# Side-chain changes in a minibinder against cytidylate kinase

The target is cytidylate kinase from *Natronomonas pharaonis*.

Target sequence: MLITISGPAGSGKSTVAAGLAESLGYEHVSGGDIFRDLADDRGLTPLELNKRAEEDDQIDRDLDRKQRDIAESRDDIVLESRLAGWMAGEHADFRIWLDAPLSVRAERIADREDKSVELAHNETKERGKSEALRYREYYNIDIEDRSIYDLALNTARLSPDGVRAVVESAVNAYAPDDDEGQTPVEGVTYEF

Starting binder: GNEKYIEMLKDIKEKLENGEIDPDEAIKGINRVFSLYYKENGGFSDEVFRKYRNATEVFDKLGAKTAPYVIQILDEIIESLEKLDQ

Co-folded model of the target and the binder:
Amino acid sequence: MLITISGPAGSGKSTVAAGLAESLGYEHVSGGDIFRDLADDRGLTPLELNKRAEEDDQIDRDLDRKQRDIAESRDDIVLESRLAGWMAGEHADFRIWLDAPLSVRAERIADREDKSVELAHNETKERGKSEALRYREYYNIDIEDRSIYDLALNTARLSPDGVRAVVESAVNAYAPDDDEGQTPVEGVTYEF
Amino acid sequence: GNEKYIEMLKDIKEKLENGEIDPDEAIKGINRVFSLYYKENGGFSDEVFRKYRNATEVFDKLGAKTAPYVIQILDEIIESLEKLDQ
């Protein structure tokens, strides 16, 4: 089965994705893993690829396409990135969105990264705006459209273990062979 | 101008080169310098924000955060801030 876990920075998605993959015996594939894999494909270091991405919008498109390629060719993975649910398209068996209020996410980031809450808040807000604009311009995707996700969870009041328990329960309850579990979510398929 | 922050970043680079701090502590040091910058200047200009954002995004992408990679990023940040003072 292919599961996607998406969410903004500070939502806890990487920790939960790793834990879910471990529990299922699946591989965890992160946005960072995809970036490094693209760098390897081109014979570049991650730093060299990042410098090229600053000058060439096509790198971002290639990273998005690589998520689709992984979803088409791989199985028994947890694919974790901000937009994995959209990029995996029809190949995702179960799509999860993990979220938290901006103020909560900023505090988590500030504590983890040893930066002020004010800087973390501004950085997170501006990153969200930049990503939303890019996906609307590139793909006509509204990132605020949560209707594609089978589970959307506010993690603000749950521990990492608590979030993992909820997510595992949802995945275990998924029964695509039952009539109610077979209704696909529409509008997540598009051509690159 | 930016001489205070440039000196702080150069100090982090020297400590990383000498093994006095590890790469993770160097990255946290960069974040503290820019937290101070943000507070003292009432935010970032678009140019400073772009440089800091680019640096922090690379840290997420590096996989293994090694001293040579963090030093290279520090050099880029320092060079960019020095150019803004010109």

Binding was never measured, and every structure and effect described here is a computed prediction.

## 1. p.Lys61Phe/p.Leu62Phe

What do two adjacent phenylalanines do in binder helix 3? Predicted affinity falls, and the starting design remains the parent. Binder Lys61 touches target Phe35 and hydrogen-bonds to Arg36 and Asn50, whereas Phe61 meets only target Gly31. Binder Phe62 takes over several of those contacts, but not the hydrogen bond to Asn50, which may explain part of the cost.

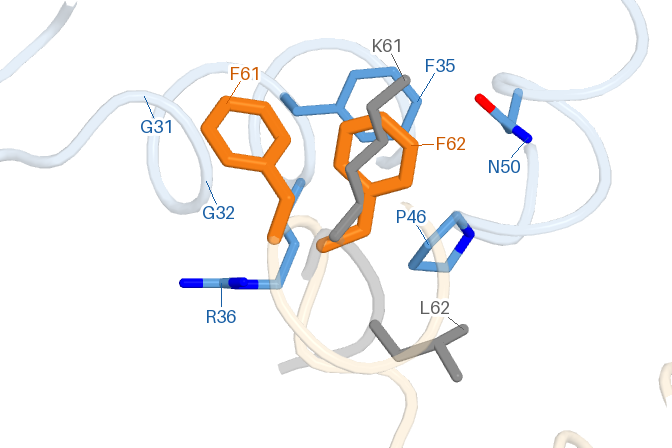
p.Lys61Phe/p.Leu62Phe, with old side chains gray, new ones orange, and target residues including Gly31, Phe35, Arg36 and Asn50 blue. Throughout, dashed lines are the polar contacts of just the one model drawn; the text goes by what most predictions agree on, which may be fewer bonds.

## 2. p.Asn31Lys/p.Arg32His

How does helix 2 respond to lysine and histidine here? This mutant is a far poorer predicted binder and is dropped. In the parent, Asn31 hydrogen-bonds to the target's Glu113 backbone, and Arg32 forms a salt bridge with target Asp114. Disturbing that grip could be responsible, but the mutant cannot be placed reliably, so its contacts are unknown.

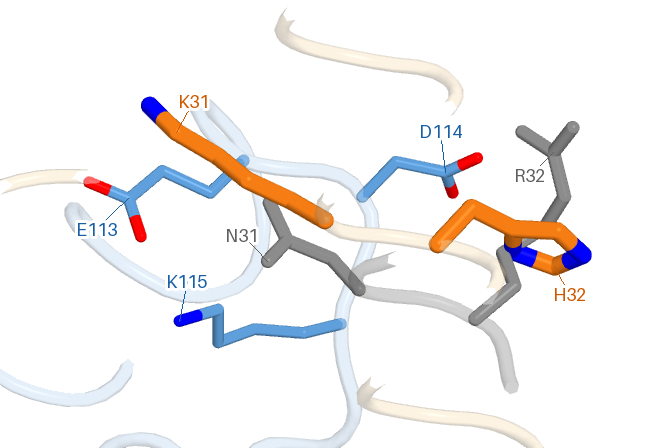
p.Asn31Lys/p.Arg32His with target Glu113, Asp114 and Lys115.

## 3. p.Phe49Ser/p.Tyr52Val

What if two helix 3 aromatics shrink? The pair is computed to be slightly unfavorable, so the parent stays. Binder Ser49 gives up the ring's packing against target Glu123 and Glu126. Binder Val52 only grazes Glu123, lacking tyrosine's hydrogen bond to target Lys115 and contact with Leu119. The replacements probably lack reach.

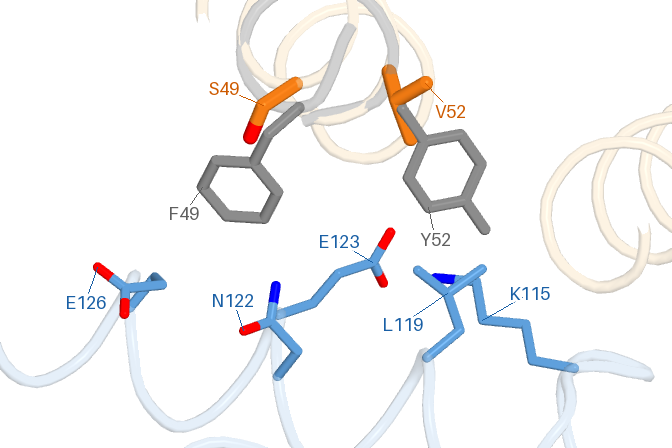
p.Phe49Ser/p.Tyr52Val with target Lys115, Leu119, Glu123 and Glu126.

## 4. p.Glu76Tyr

What comes of trading a charge for a ring in helix 4? Predicted affinity rises slightly, and this mutant becomes the parent. A salt bridge to target Lys51 gives way to packing against both Leu47 and Lys51. Tyrosine plausibly suits the nonpolar surface offered by leucine and the hydrocarbon stem of lysine.

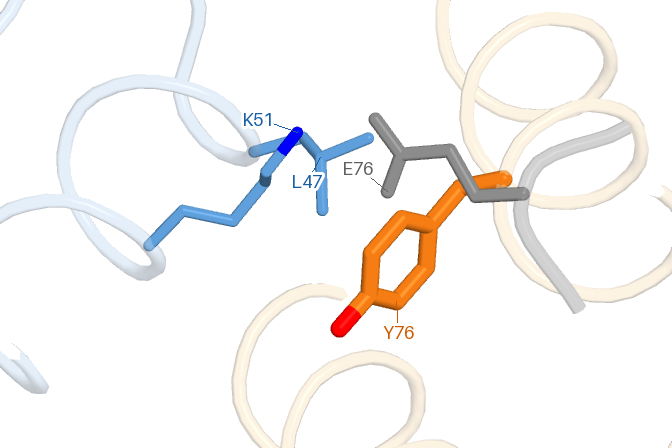
p.Glu76Tyr beside target Leu47 and Lys51.

## 5. p.Arg32Asn/p.Ser35Leu/p.Val58Phe

How do two changes in helix 2 combine with one in helix 3? They are expected to reduce affinity sharply and are discarded. Binder Asn32 loses the salt bridge to target Asp114, and Leu35 has no hydroxyl to bond with the target's Ser116 backbone. Binder Phe58 keeps valine's partners, so suspicion falls on the lost polar contacts, although no change is isolated.

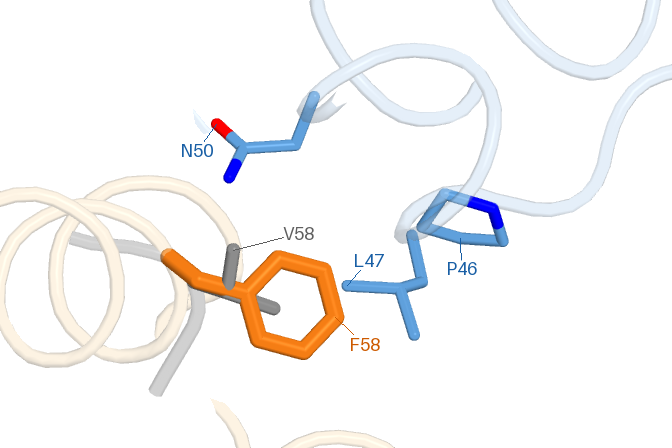
p.Val58Phe with target Pro46, Leu47 and Asn50.

## 6. p.Tyr38Met/p.Asn54Tyr

What if helix 2 loses a tyrosine and helix 3 gains one? The exchange is predicted to be neutral, leaving the parent in place. Binder Met38 covers target Glu118, Leu119 and Asn122, as tyrosine does. Binder Tyr54 rests against target Glu54, perhaps offsetting the loss of asparagine's hydrogen bonds.

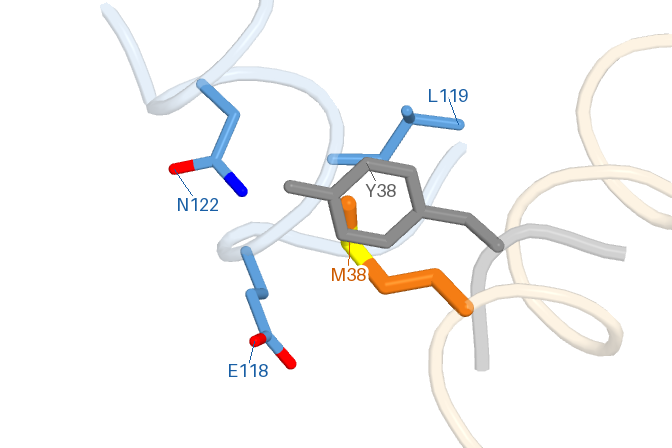
p.Tyr38Met with target Glu118, Leu119 and Asn122.

## 7. p.Arg50His/p.Gln72Lys/p.Ile73Tyr

Where do these changes in helices 3 and 4 lead? Predicted affinity falls, and the parent is retained. Binder His50 loses the salt bridge to target Glu54, Lys72 the hydrogen bond to target Thr45, and Tyr73 the packing against target Leu47. The binder also shifts on the target, making the blame hard to divide.

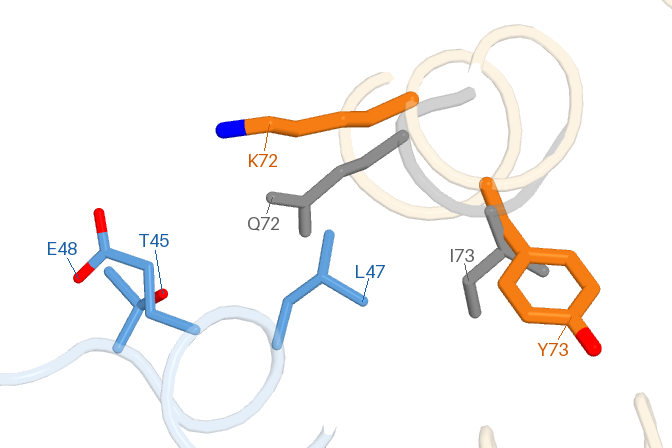
p.Gln72Lys/p.Ile73Tyr near target Thr45, Leu47 and Glu48.

## 8. p.Tyr69Thr/p.Tyr76Glu

What happens when helix 4 gives up two tyrosines? Predicted affinity hardly moves, and the parent keeps both. Binder Thr69 loses touch with target Thr45 and Pro46, while Glu76 restores the salt bridge to target Lys51. A new bridge between binder Glu57 and target Arg127 may help compensate for the lost packing.

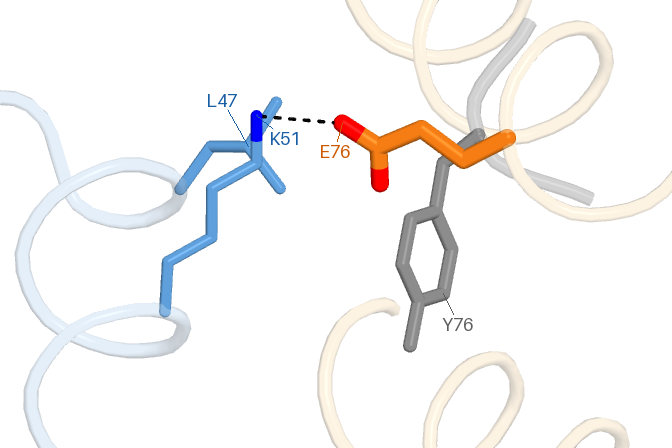
p.Tyr76Glu beside target Leu47 and Lys51.

## 9. p.Asn54Met/p.Lys61Asp/p.Leu62Ile

How does helix 3 take a charge reversal and two nonpolar replacements? The combination is predicted to be slightly beneficial and becomes the parent. Binder Met54 trades hydrogen bonds for packing across target Leu47, Asn50, Lys51 and Glu54. Binder Asp61 leaves lysine's partners to pair with target Arg82 and Arg127. Those partners, target Phe35, Arg36 and Asn50, pass to binder Ile62, which retains leucine's contact with Pro46. The chemistry looks complementary, but the credit belongs to the set.

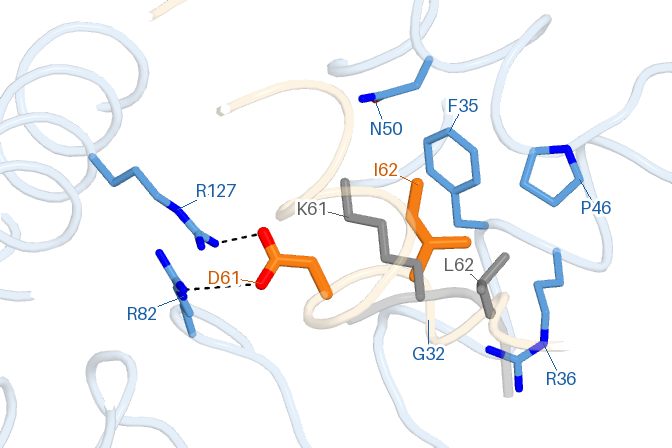
p.Lys61Asp/p.Leu62Ile, with the old binder laid onto the new pose, near target Phe35, Arg36, Pro46, Asn50, Arg82 and Arg127.

## 10. p.Asp60Tyr/p.Gln72Glu

What if an acid leaves helix 3 and another enters helix 4? This is expected to enhance affinity, and both changes carry forward. Binder Asp60 sits near the similarly charged target Glu113, whereas Tyr60 packs against it. Binder Glu72 keeps glutamine's contacts with target Thr45 and Leu47, though its charge lies near Glu48. Relieved repulsion at position 60 is a plausible reason, but neither change is tested alone.

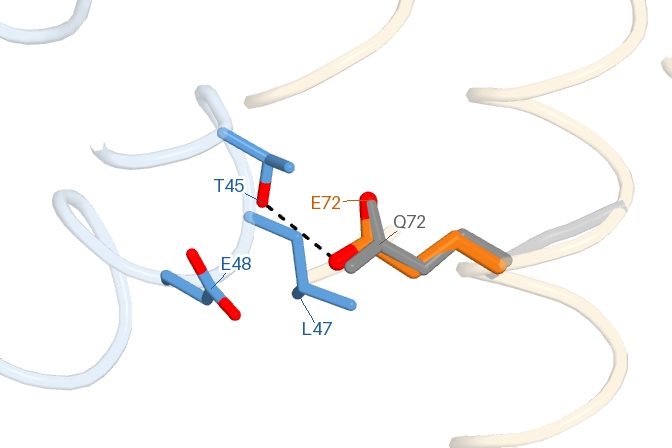
p.Gln72Glu near target Thr45, Leu47 and Glu48.

## 11. p.Phe49Tyr

Does adding a hydroxyl to this helix 3 ring matter? It is computed to be neutral, and phenylalanine stays. The ring still meets target Glu126 but no longer Glu123, and the hydroxyl finds no hydrogen-bond partner on the target.

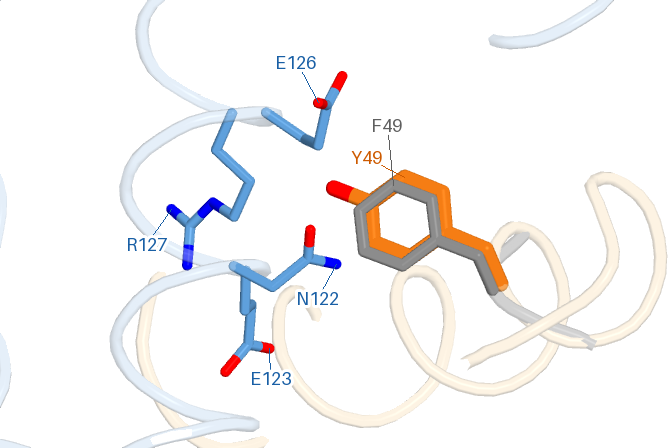
p.Phe49Tyr with target Glu123 and Glu126.

## 12. p.Tyr38Ala

What does trimming this helix 2 side chain to a methyl do? Predicted affinity is essentially unchanged, as is the parent. Contacts with target Glu118, Leu119 and Asn122 vanish at position 38, but binder Phe44 and Phe49 pick them up, which may explain the tolerance.

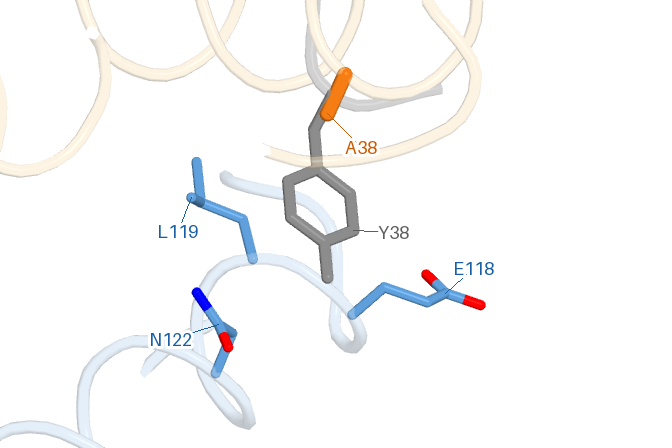
p.Tyr38Ala with target Glu118, Leu119 and Asn122.

## 13. p.Tyr38Ala/p.Asp61Glu

And if that alanine comes with a longer acid in helix 3? The mutant is a comparable predicted binder and is not adopted. Binder Ala38 again makes no lasting contact, while Glu61 preserves aspartate's salt bridge to target Arg127 and adds packing there.

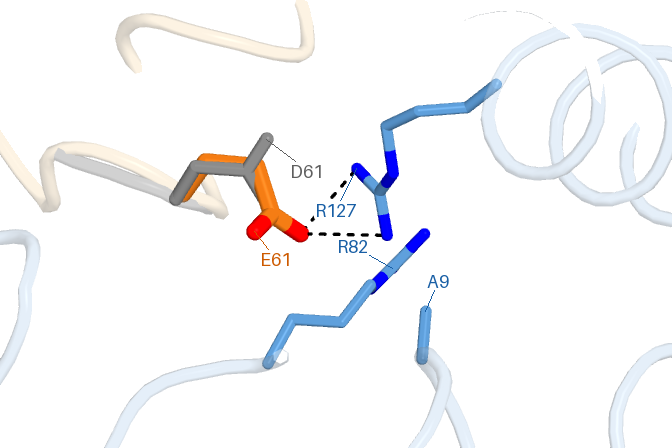
p.Asp61Glu near target Ala9, Arg82 and Arg127.

## 14. p.Glu57Arg

What follows from reversing this helix 3 charge? Predicted affinity holds level, and the parent stands. Both side chains hydrogen-bond to target Asn50, and arginine adds a salt bridge to the target's Asp60. Meanwhile binder Arg50 loses its bridge to target Glu54, so the effects may cancel.

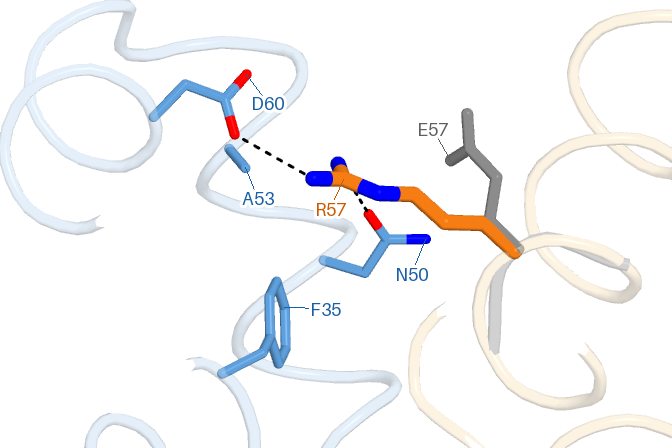
p.Glu57Arg with target Phe35, Asn50 and Asp60.

## 15. p.Arg53Leu/p.Met54Lys/p.Asp61Glu

What if a positive charge moves along helix 3 while the acid lengthens? The set is predicted to be neutral and is left aside. Binder Leu53 removes a charge close to target Arg127, and Lys54 adds a salt bridge to target Glu54. Possibly offsetting these gains, binder Glu61 touches Arg127 without a salt bridge, and helix 2 loses some packing.

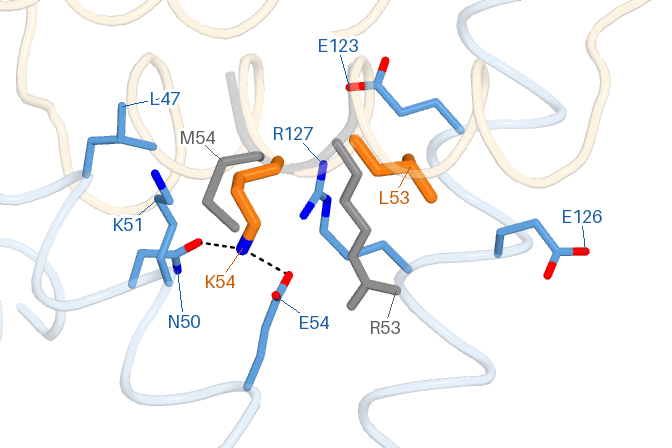
p.Arg53Leu/p.Met54Lys with target Asn50, Glu54, Glu123 and Arg127.

## 16. p.Asp61Glu

What does the longer acid do alone? Predicted affinity is about the same, so aspartate remains. Binder Glu61 keeps the bridge to target Arg127 and adds one to Arg82. Either acid seems adequate, and the contacts do not explain why the extra bridge brings nothing.

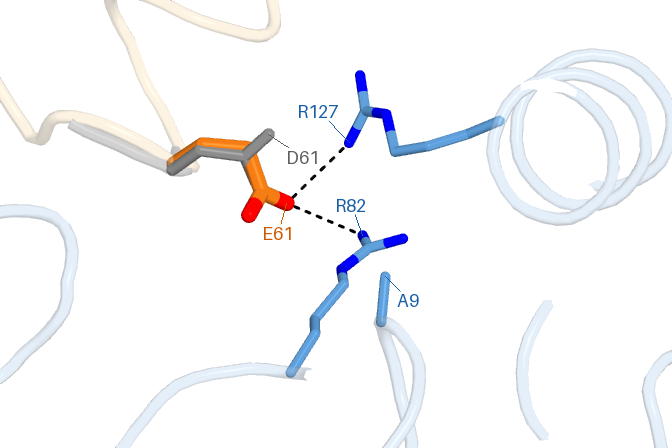
p.Asp61Glu with target Ala9, Arg82 and Arg127.

## 17. p.Tyr38Thr/p.Tyr52Trp/p.Glu72Phe

How does one change in each of helices 2, 3 and 4 play out? The mutant is computed to be strongly unfavorable and is rejected. The binder shifts, and its Thr38 only brushes target Leu119. Binder Trp52 loses tyrosine's hold on target Lys115 and Leu119, while Phe72 keeps target Leu47 but loses the hydrogen bond to Thr45. Since position 38 tolerates alanine, the other two changes are likelier causes, though neither is isolated.

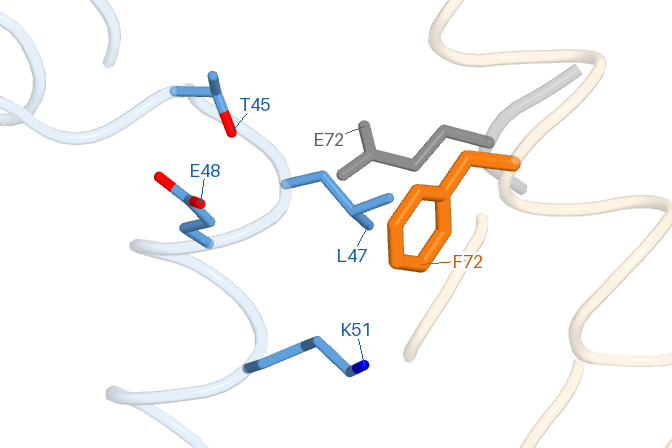
p.Glu72Phe near target Thr45, Leu47, Glu48 and Lys51.

## 18. p.Tyr38Ala/p.Glu57Tyr/p.Tyr69Asp

What if helices 2 and 4 each lose a tyrosine while helix 3 gains one? The predicted effect is neutral, and the parent stays. Binder Ala38 loses its target contacts, and Asp69 scarcely reaches target Pro46. Binder Tyr57 may compensate, replacing a hydrogen bond to target Asn50 with one to Arg127 and lying against both.

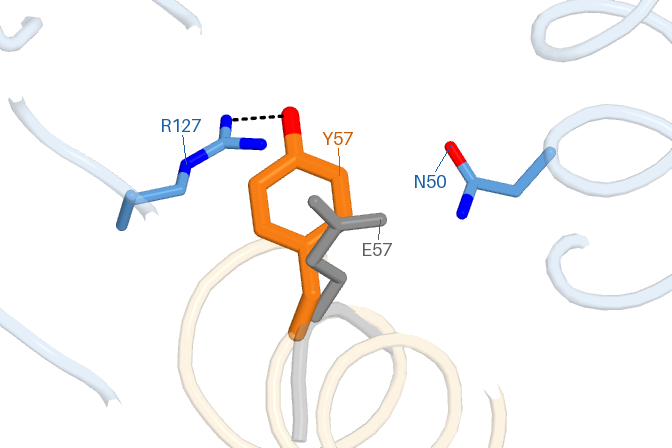
p.Glu57Tyr with target Asn50 and Arg127.

## What does this target want from a binder?

The best design is mutant 10, a far better predicted binder than the start, with a confidently modelled interface. It carries p.Asn54Met/p.Asp60Tyr/p.Lys61Asp/p.Leu62Ile/p.Gln72Glu/p.Glu76Tyr.

Final binder: GNEKYIEMLKDIKEKLENGEIDPDEAIKGINRVFSLYYKENGGFSDEVFRKYRMATEVFYDIGAKTAPYVIEILDYIIESLEKLDQ

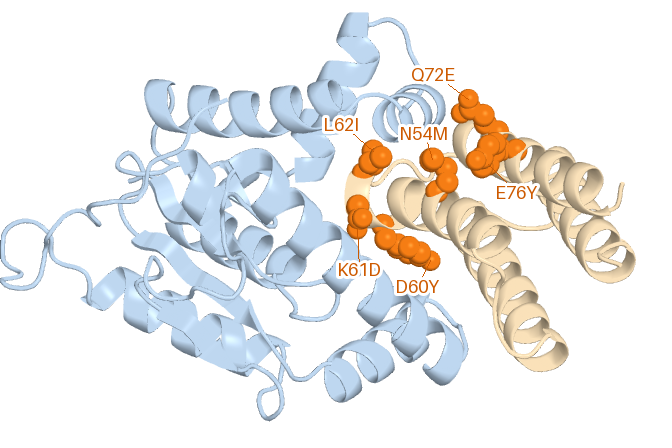
The final complex, with the target pale blue, the binder pale orange, and side chains that differ from the start as orange spheres.

Along the target's Glu113 to Ser116 stretch, the predictions favor polar partners: binder Asn31 and Ser35 for backbone hydrogen bonds, Arg32 for a salt bridge, and Tyr52 for a hydrogen bond to target Lys115. They also favor a design with tyrosine rather than aspartate at binder position 60, beside target Glu113.

Around target Phe35, Pro46, Leu47 and Lys51, they favor nonpolar packing from binder Met54, Val58, Ile62, Ile73 and Tyr76. They also favor a hydrogen-bonding glutamine or glutamate at binder position 72 for target Thr45, and either acid at 61 for target Arg127. Of the retained changes, only Tyr76 shows a predicted benefit on its own, and it is slight.

Binder positions 38 and 57 tolerate quite different side chains. The predictions argue against stripping polar contacts from positions 31, 32 and 35, shrinking the aromatics at 49 and 52 together, or placing phenylalanines at both 61 and 62. Bulkier rings at 52, 58, 72 and 73 also deserve caution, although each appears only alongside other changes.